Designing an antibody Fv against a Bacillota adhesin domain-containing protein

Target sequence: MIDGNYNVILKTPMGAKKGELHLEATNDVLTGNITVGGKGTALENGTVSGDNFSFSGSLKSALGNITYDCSGTVEENALVATVKTKKGNFQLKGNRK

Starting Fv, with each chain numbered sequentially: VH: QVQLQQPGAELVMPGASVKLSCKASGYTFTDSLMHWVKQRPGEGLEWIGEIYPELDIRNDNQKFKGKATLTVDKSSSTAYMQLSSLTSEDSAVYYCARQDVDSLEGGFMDYWGQGTSVTVSS VL: DIQMTQSPSSLSASLGGKVTITCKASQDINGFLAWYQHKPGKGPRLLIHYASTLQPGIPSRFSGSGSGRDYSFSISNLEPVDIATYYCLQYRLGATFGAGTKLELK

This is the structural model for those sequences.
């Protein structure tokens, strides 16, 4: 079960940023929102299959808005994901609140 | 003022393990990442990995998987690194260093300990 | 994995002079590069982060520049206290130090 609220840390070129991730699964559709550096946005194009998930969107950064695709897994209380951007791939890790 | 306090030296036997400490003061321990860095005699600096104490989230240099294990004790504001299966290649100075989370300017390791000299006896 | 190639491995320069050290990354690190000073018996000291941003308290005779894969660090008006080993560090993906540059004064 992937649904829940997670405390996360995102490793970006601008340093480590705290965030929160809210995940809600309805069948194979994933919705929710992500907040990083105090800026939150809704998840886009979210999907879920078992413990695996993906979504996309845009995050604000010191380098402007960066579009991304995020994919990862949740095992018990731990979340591990990769955030793919045109500036490279960055790691998102977290734990269920 | 930020301080990272490390023991000066450790003498250990080959094949044993050692747990190095890094006691933080002068800032909120859970608001920063803690990094560990190795320097062998006469050689350069090598990043071992990092841990985020608030969430116990780690990011390790692949080279040190199985060798170094990073942990924290939030109640004592102390970071630990355990080195296992010690060999002469592990004889080095080991530094801890902090990195603020959510720094407005970004940045990386800004405050460092003085280092612990580990000697694996021959 | 990002490799850092730092040049030169050692420098000898006169008081009051200027030196330049370079680092080249194996891939684009988009300015996420720091410069450290390391003296024997002490922990490393952060001088510059984000390629060119001086840390508080670091004299302006230290400077950094560069972008992409290519970065430079300079010390002008060299002083005896500048005798140290200097390292670049990329921090876009994990962290990787350059091999270091040992600075000696003539």
């Amino acid at each position: 079960m992937i649904d829940g609220n997670y405390n996360v840390i995102l490793k970006t070129p601008m340093g480590a940023k705290k965030g929160e991730l809210h995940l809600e699964a309805t069948n194979d559709v994933l919705t929710g929102n992500i907040t990083v550096g105090g800026k939150g946005t809704a998840l886009e194009n979210g999907t879920v299959s078992g413990d695996n998930f993906s979504f996309s969107g845009s995050l604000k950064s010191a380098l402007g808005n960066i579009t991304y695709d995020c994919s990862g897994t949740v095992e018990e209380n731990a979340l591990v994901a990769t955030v793919k951007t045109k500036k490279g791939n960055f790691q998102l890790k977290g734990n269920r609140k | 003022q930020v301080q990272l306090q490390q023991p000066g030296a450790e003498l250990v036997m080959p094949g044993a393990s050692v747990k190095l400490s890094c006691k933080a003061s002068g800032y909120t321990f859970t608001d920063s990442l803690m990094h560990w860095v190795k320097q062998r005699p006469g050689e350069g600096l090598e990043w071992i990995g990092e841990i985020y104490p608030e969430l116990d989230i780690r990011n390790d240099n692949q080279k040190f998987k199985g060798k170094a294990t990073l942990t924290v004790d939030k109640s004592s504001s102390t970071a630990y690194m355990q080195l296992s299966s010690l060999t002469s290649e592990d004889s080095a100075v080991y530094y801890c260093a902090r990195q603020d989370v959510d720094s407005l300017e970004g940045g990386f390791m800004d405050y460092w300990g003085q280092g612990t000299s580990v000697t694996v006896s021959s | 994995d990002i490799q850092m190639t730092q040049s030169p491995s050692s420098l000898s320069a006169s008081l009051g002079g200027k030196v330049t050290i370079t680092c080249k990354a194996s891939q684009d690190i988009n300015g996420f590069l720091a410069w450290y000073q390391h003296k024997p018996g002490k922990g490393p000291r952060l001088l510059i982060h984000y390629a060119s941003t001086l840390q508080p308290g670091i004299p302006s005779r230290f400077s950094g520049s560069g972008s992409g894969r290519d970065y430079s660090f300079s010390i002008s008006n060299l002083e005896p206290v500048d005798i140290a080993t200097y390292y670049c560090l990329q921090y876009r993906l994990g962290a990787t130090f350059g091999a270091g540059t040992k600075l000696e004064l003539k």

All structures and binding effects here are computed predictions, with no experimental measurement behind them.

What does light-chain F32M do? In CDR-L1, Phe32 rests against Pro13 in a target loop.

Result: The replacement is predicted to improve binding greatly, and this mutant becomes the working design. Met32 keeps Pro13 and also reaches the target's Phe90. A flexible, nonpolar side chain probably bridges the two more easily than a rigid ring.

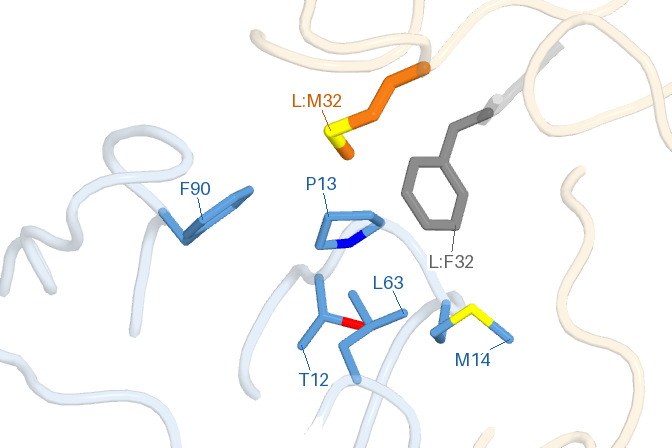
Light-chain F32M, with the old side chain gray, the new one orange and target residues, including Pro13 and Phe90, blue. Throughout, dashed lines are the polar contacts of just the one model drawn; the discussion ignores those that don't recur across predictions.

What happens with heavy-chain D31I, I57F and D100S plus light-chain R92G? Ile57 in CDR-H2 lies against the target's Lys93 and Gly94. Asp31 (CDR-H1), Asp100 (CDR-H3) and Arg92 (CDR-L3) only graze the target, at Lys18, Ala16 and Gly88–Asn89 respectively.

Result: This mutant is a far poorer predicted binder and is set aside. Phe57 keeps Lys93 but loses Gly94, and neighboring Arg58 loses its backbone hydrogen bond to the target's Lys93. The ring may fit badly against this strand, though any of the replacements could contribute.

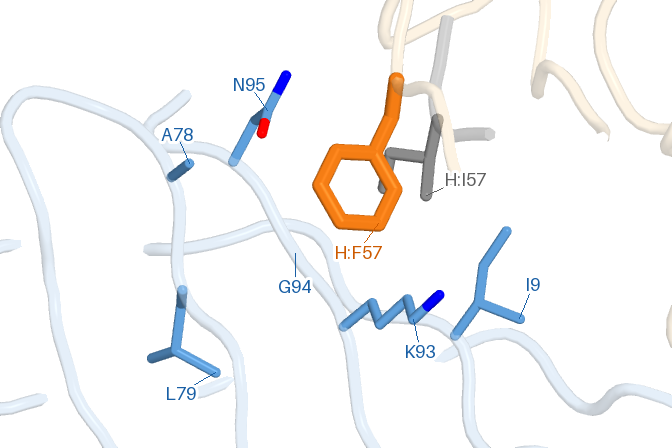
Heavy-chain I57F beside the target's Lys93, Gly94 and Asn95.

How do heavy-chain G106S and light-chain R92I fare together? Gly106 in CDR-H3 brushes the target's Met14, and Arg92 skims its Gly88 and Asn89.

Result: The pair is predicted to impair binding and is dropped. Both new side chains make only faint contact, while heavy-chain Leu33 and Leu55 lose the target's Ile9 and Val8. Those distant losses suggest a shifted pose, but neither replacement can be singled out.

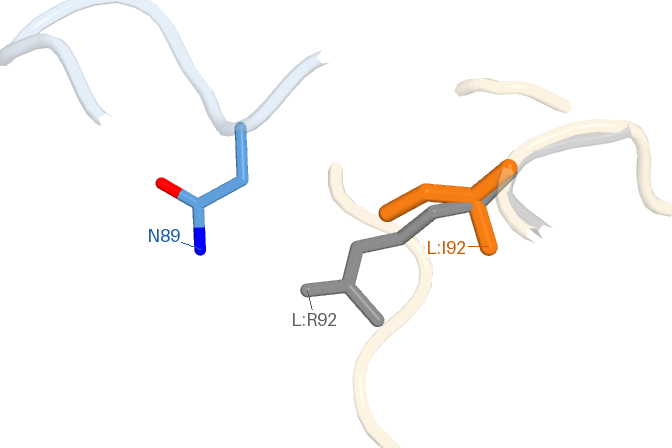
Light-chain R92I near the target's Asn89, with the old binder laid onto the new pose.

What if light-chain Y91N accompanies R92G? Both sit in CDR-L3, where Tyr91 lightly touches the target's Pro13 and Arg92 sits at the edge of its Gly88 and Asn89.

Result: A large destabilization of the complex is predicted, so the working design stands. Asn91 hydrogen-bonds to the target's Lys11, but heavy-chain Ser103 loses its backbone bond to the target's Lys17. Removing two large side chains may leave the loop poorly supported.

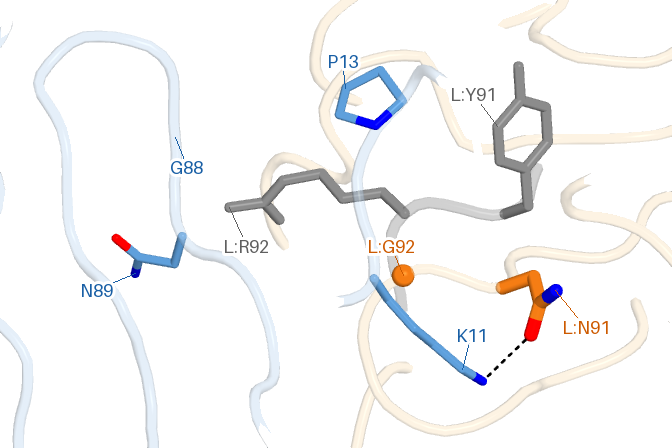
Light-chain Y91N and R92G with the target's Lys11, Pro13, Gly88 and Asn89.

What does heavy-chain G106R do alone? The glycine makes only slight contact with the target's Met14.

Result: The mutant is a poorer predicted binder and is not kept. Arg106 finds no lasting partner, and the bond from heavy-chain Ser103 to the target's Lys17 disappears. Since serine here also appeared in a poorer mutant, CDR-H3 may need glycine's backbone freedom.

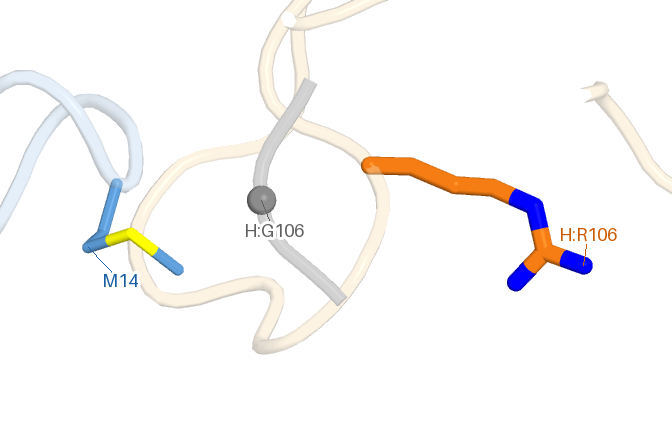
Heavy-chain G106R near the target's Met14.

What comes of heavy-chain L55N with Q99E? Leu55 in CDR-H2 contacts the target's Asn7 and Val8, and its backbone hydrogen-bonds to Asn95. Gln99 in CDR-H3 just reaches the target's Gly15 and Ala16.

Result: Together they are predicted to stabilize the complex, and both enter the working design. Glu99 forms a salt bridge with the target's Lys11 and a hydrogen bond to its Ala16 backbone. Asn55 keeps the Asn7 and Asn95 contacts, while heavy-chain Ile57 takes over Val8. The new charge pair is a plausible cause, although it is not tested alone.

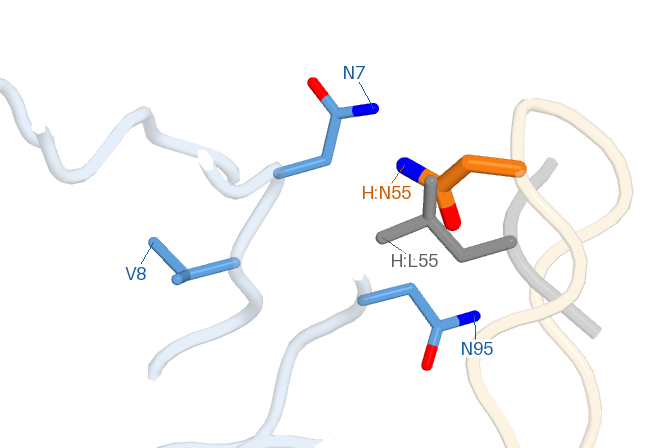
Heavy-chain L55N with the target's Asn7, Val8 and Asn95.

How does the complex respond to heavy-chain D56N and F108L plus light-chain N30F and R92Q? Asp56 (CDR-H2) and Phe108 (CDR-H3) graze the target's Asn95 and Lys11 respectively. Asn30 (CDR-L1) loosely borders its Pro13 and Lys87–Phe90, and Arg92 now hydrogen-bonds to its Asn89 backbone.

Result: This is a better predicted binder, and all four replacements carry forward. Phe30 settles against the target's Gly88 and Asn89, Gln92 preserves the backbone bond, and light-chain Tyr91 closes onto the target's Pro13. Asn56 and Leu108 stay peripheral. Glycine leaves the backbone exposed, which may suit a flat ring, but the credit cannot be divided.

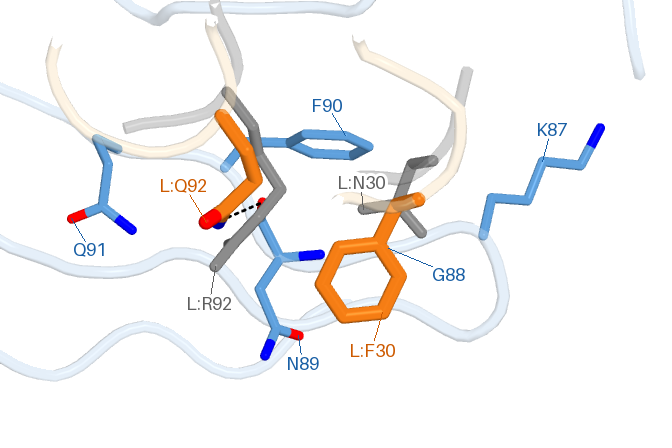
Light-chain N30F and R92Q along the target's Lys87 to Gln91.

What follows from heavy-chain G107N with light-chain M32E, H49M and Y91W? Met32 contacts the target's Thr12, Pro13 and Phe90, while Tyr91 lies against Pro13 and hydrogen-bonds to its backbone. Gly107 (CDR-H3) and framework His49 brush the target around Met14.

Result: The combination is predicted to impair binding severely and is discarded. Glu32 retains only Pro13, Trp91 loses both of tyrosine's interactions, and Asn107 and Met49 have no steady partners. A charge probably suits the nonpolar Pro13–Phe90 patch poorly, and tryptophan lacks tyrosine's hydroxyl.

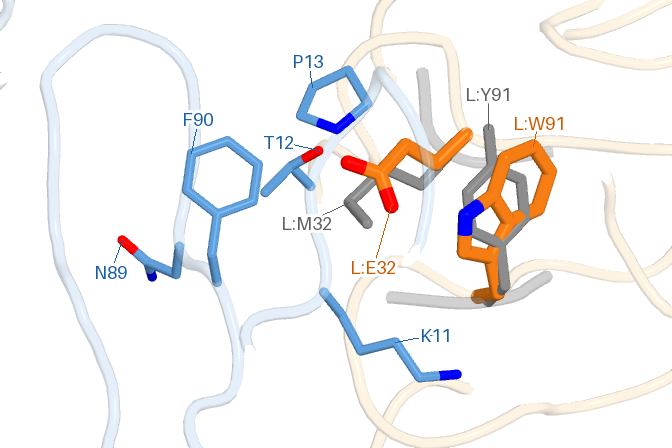
Light-chain M32E and Y91W with the target's Thr12, Pro13 and Phe90.

What about heavy-chain Y52D, D100M and S103Y with light-chain L93Y? Tyr52 (CDR-H2) covers the target's Ile9, Asp100 skims its Ala16, and the backbone of Ser103 (CDR-H3) bonds to its Lys17. Leu93 (CDR-L3) leans on the target's Gln91.

Result: Predicted binding is poorer, and the working design is unchanged. Asp52 trades Ile9 for a salt bridge with the target's Lys18, and Tyr103 loses the backbone bond. Met100 and Tyr93 behave much like their predecessors. An exposed salt bridge may not repay the lost nonpolar contact and hydrogen bond.

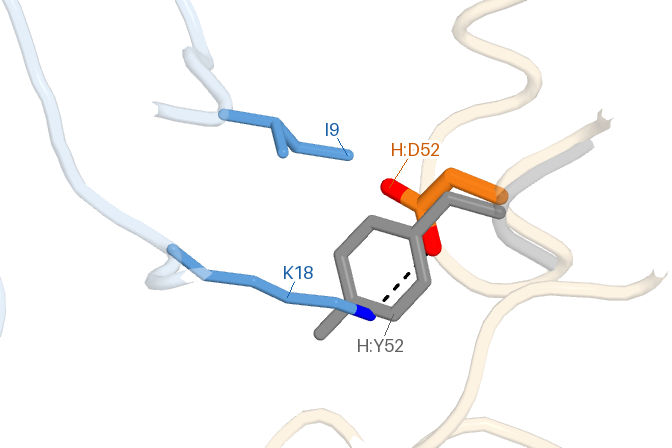
Heavy-chain Y52D with the target's Ile9 and Lys18.

Does heavy-chain S103Q change anything? Ser103 holds the target's Lys17 through a backbone hydrogen bond.

Result: Predicted binding is about the same, so serine stays. Gln103 makes the same bond. A backbone interaction can presumably survive a new side chain, though not every one, given its loss in the mutant carrying tyrosine.

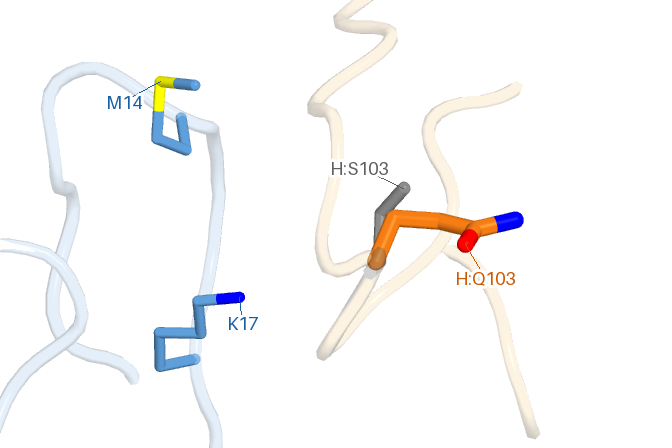
Heavy-chain S103Q near the target's Met14 and Lys17.

What is the effect of heavy-chain E50L, S103T and L108T with light-chain L93H? Glu50 in CDR-H2 forms a salt bridge with the target's Lys11. Ser103 bonds to its Lys17, Leu108 grazes its Gly15, and Leu93 contacts its Gln91.

Result: Little change is predicted, and none is adopted. Leu50 gives up the salt bridge, Thr103 keeps the backbone bond, Thr108 stays marginal, and His93 adds a hydrogen bond to Gln91. Gains may offset losses, or heavy-chain Glu99 may suffice as a partner for Lys11.

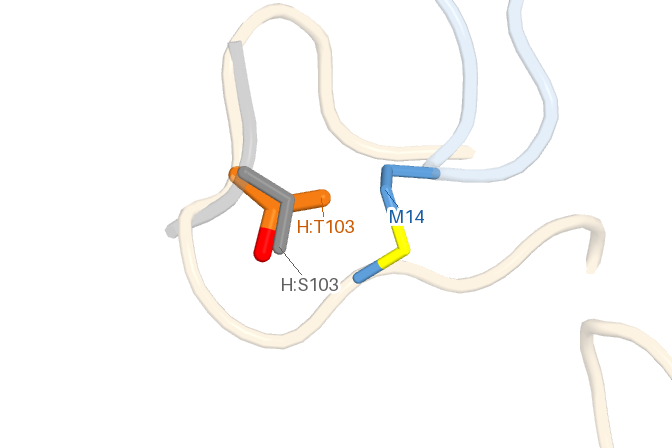
Heavy-chain S103T near the target's Met14.

How do heavy-chain G107D and L108F combine with light-chain Y91N and Q92L? Gly107 and Leu108 skim the target around Gly15. Tyr91 and Gln92 hydrogen-bond to the backbones of its Pro13 and Asn89, and Tyr91 also rests on the proline.

Result: They are predicted to destabilize the complex strongly and are left behind. Asn91 turns to the target's Lys11 and Leu92 to its Phe90, giving up both backbone bonds. Asp107 and Phe108 make no lasting contact, and heavy-chain Glu99 loses its bond to the target's Ala16. The loss of these polar anchors is a likely cause.

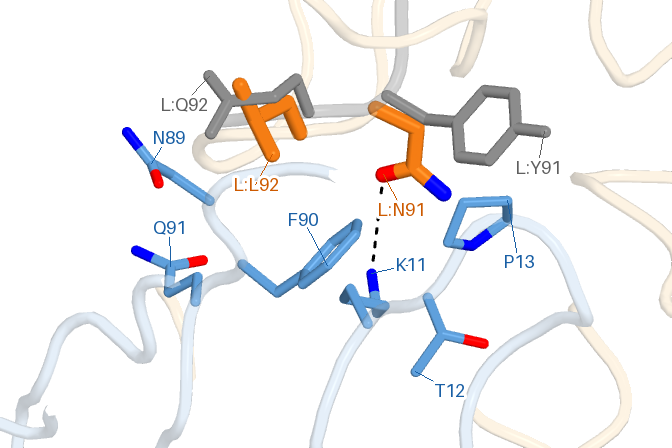
Light-chain Y91N and Q92L with the target's Lys11, Pro13, Asn89 and Phe90.

What do light-chain F30Y and Y50G do? Phe30 lies over the target's Gly88 and Asn89, and Tyr50 in CDR-L2 contacts its Pro13.

Result: The mutant is a comparable predicted binder, and the working design stays. Tyr30 keeps the ring contacts and adds a hydrogen bond to Asn89, while Gly50 nearly loses Pro13. The effects may cancel, or both may be small.

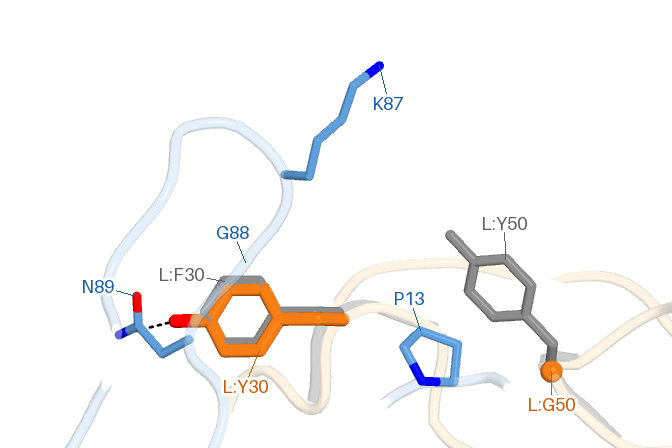
Light-chain F30Y and Y50G with the target's Pro13, Gly88 and Asn89.

How does heavy-chain D100E fare? Asp100 has only a glancing contact with the target's Ala16.

Result: Predicted binding hardly moves, and aspartate is retained. Glu100 has the same charge and the same faint contact, so its extra length apparently reaches nothing useful.

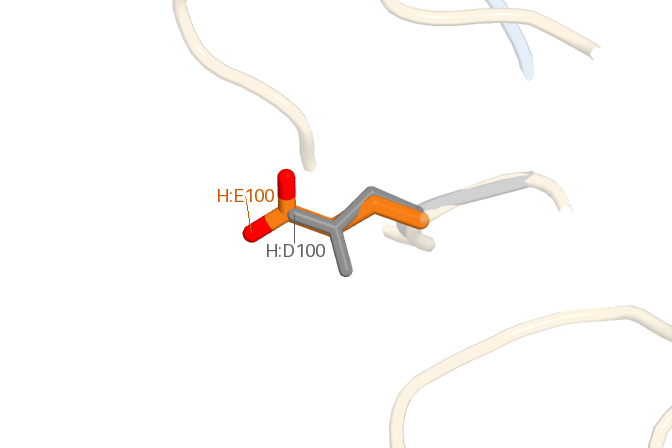
Heavy-chain D100E, with no target residue close enough to be drawn.

What happens with heavy-chain R58Q and L104P plus light-chain F30L and Y91E? Arg58 (CDR-H2) and Leu104 (CDR-H3) brush the target's Lys93 and Met14 respectively. Phe30 covers its Gly88 and Asn89, and Tyr91 holds its Pro13.

Result: These replacements are predicted to impair binding and are not taken up. Glu91 leaves Pro13 for a salt bridge with the target's Lys11, and Leu30 exchanges Asn89 for Phe90. Gln58 stays marginal, Pro104 loses contact, and heavy-chain Glu99 and Val101 lose their hold on the target's Ala16 and Lys17. Another acid may add little at Lys11, and proline may distort CDR-H3.

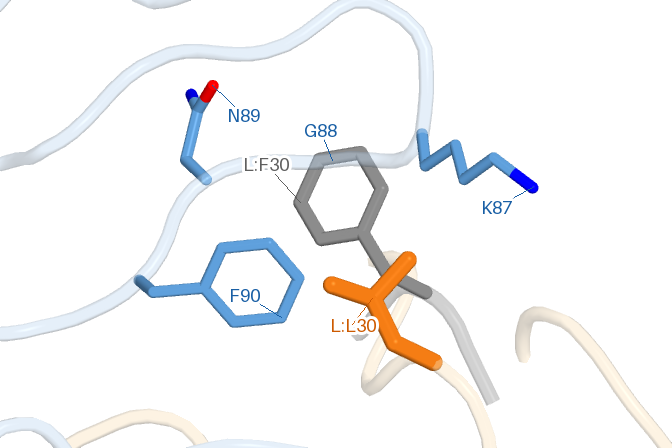
Light-chain F30L beside the target's Lys87 to Phe90.

What does light-chain L93N do? Leu93 sits against the target's Gln91.

Result: The complex is predicted to be about as stable as before, so leucine remains. Asn93 keeps the contact, as tyrosine and histidine did, suggesting a tolerant position.

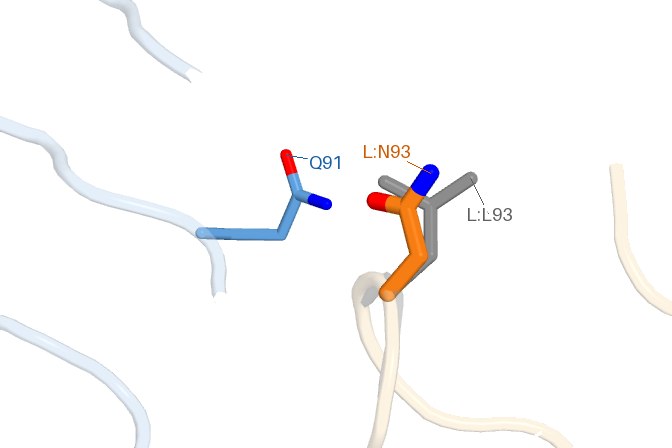
Light-chain L93N beside the target's Gln91.

The best design overall is a far better predicted binder than the start, with a confidently modelled interface. It carries heavy-chain L55N, D56N, Q99E and F108L and light-chain N30F, F32M and R92Q.

Final sequences: VH: QVQLQQPGAELVMPGASVKLSCKASGYTFTDSLMHWVKQRPGEGLEWIGEIYPENNIRNDNQKFKGKATLTVDKSSSTAYMQLSSLTSEDSAVYYCAREDVDSLEGGLMDYWGQGTSVTVSS VL: DIQMTQSPSSLSASLGGKVTITCKASQDIFGMLAWYQHKPGKGPRLLIHYASTLQPGIPSRFSGSGSGRDYSFSISNLEPVDIATYYCLQYQLGATFGAGTKLELK

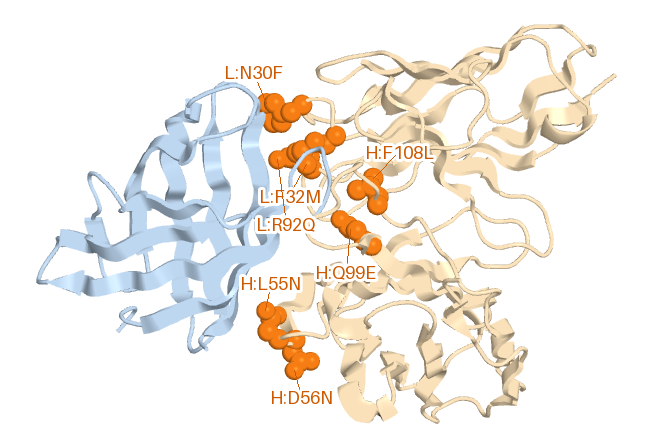
The whole final complex, with the target pale blue, the binder pale orange and side chains that differ from the start as orange spheres.

On the light chain, the predictions favor a flexible, nonpolar methionine at 32, spanning the target's Pro13 and Phe90. This is the only gain traced to a single replacement. They also favor an aromatic ring at 30 over the target's Gly88 and Asn89, a hydrogen-bond donor such as glutamine at 92 for its Asn89 backbone, and tyrosine at 91 against its Pro13. Every mutant lacking that tyrosine is a poorer predicted binder, although each carries other replacements too.

On the heavy chain, the predictions favor glutamate at 99 for the target's Lys11, Tyr52 over its Ile9, and Asn55 and Ile57 along its Asn7–Val8 and Lys93–Asn95 strands. Val101, Asp102 and Ser103 hold the target's Ala16–Lys18 strand, largely through backbone hydrogen bonds. Modest changes at heavy-chain 100 and 103 and light-chain 93 appear tolerated. The predictions argue against replacing heavy-chain Gly106 and, less directly, against replacing its neighbor Gly107, putting a charge at light-chain 32, or giving up contact with the target's Ile9 or Pro13 for another bond to a lysine.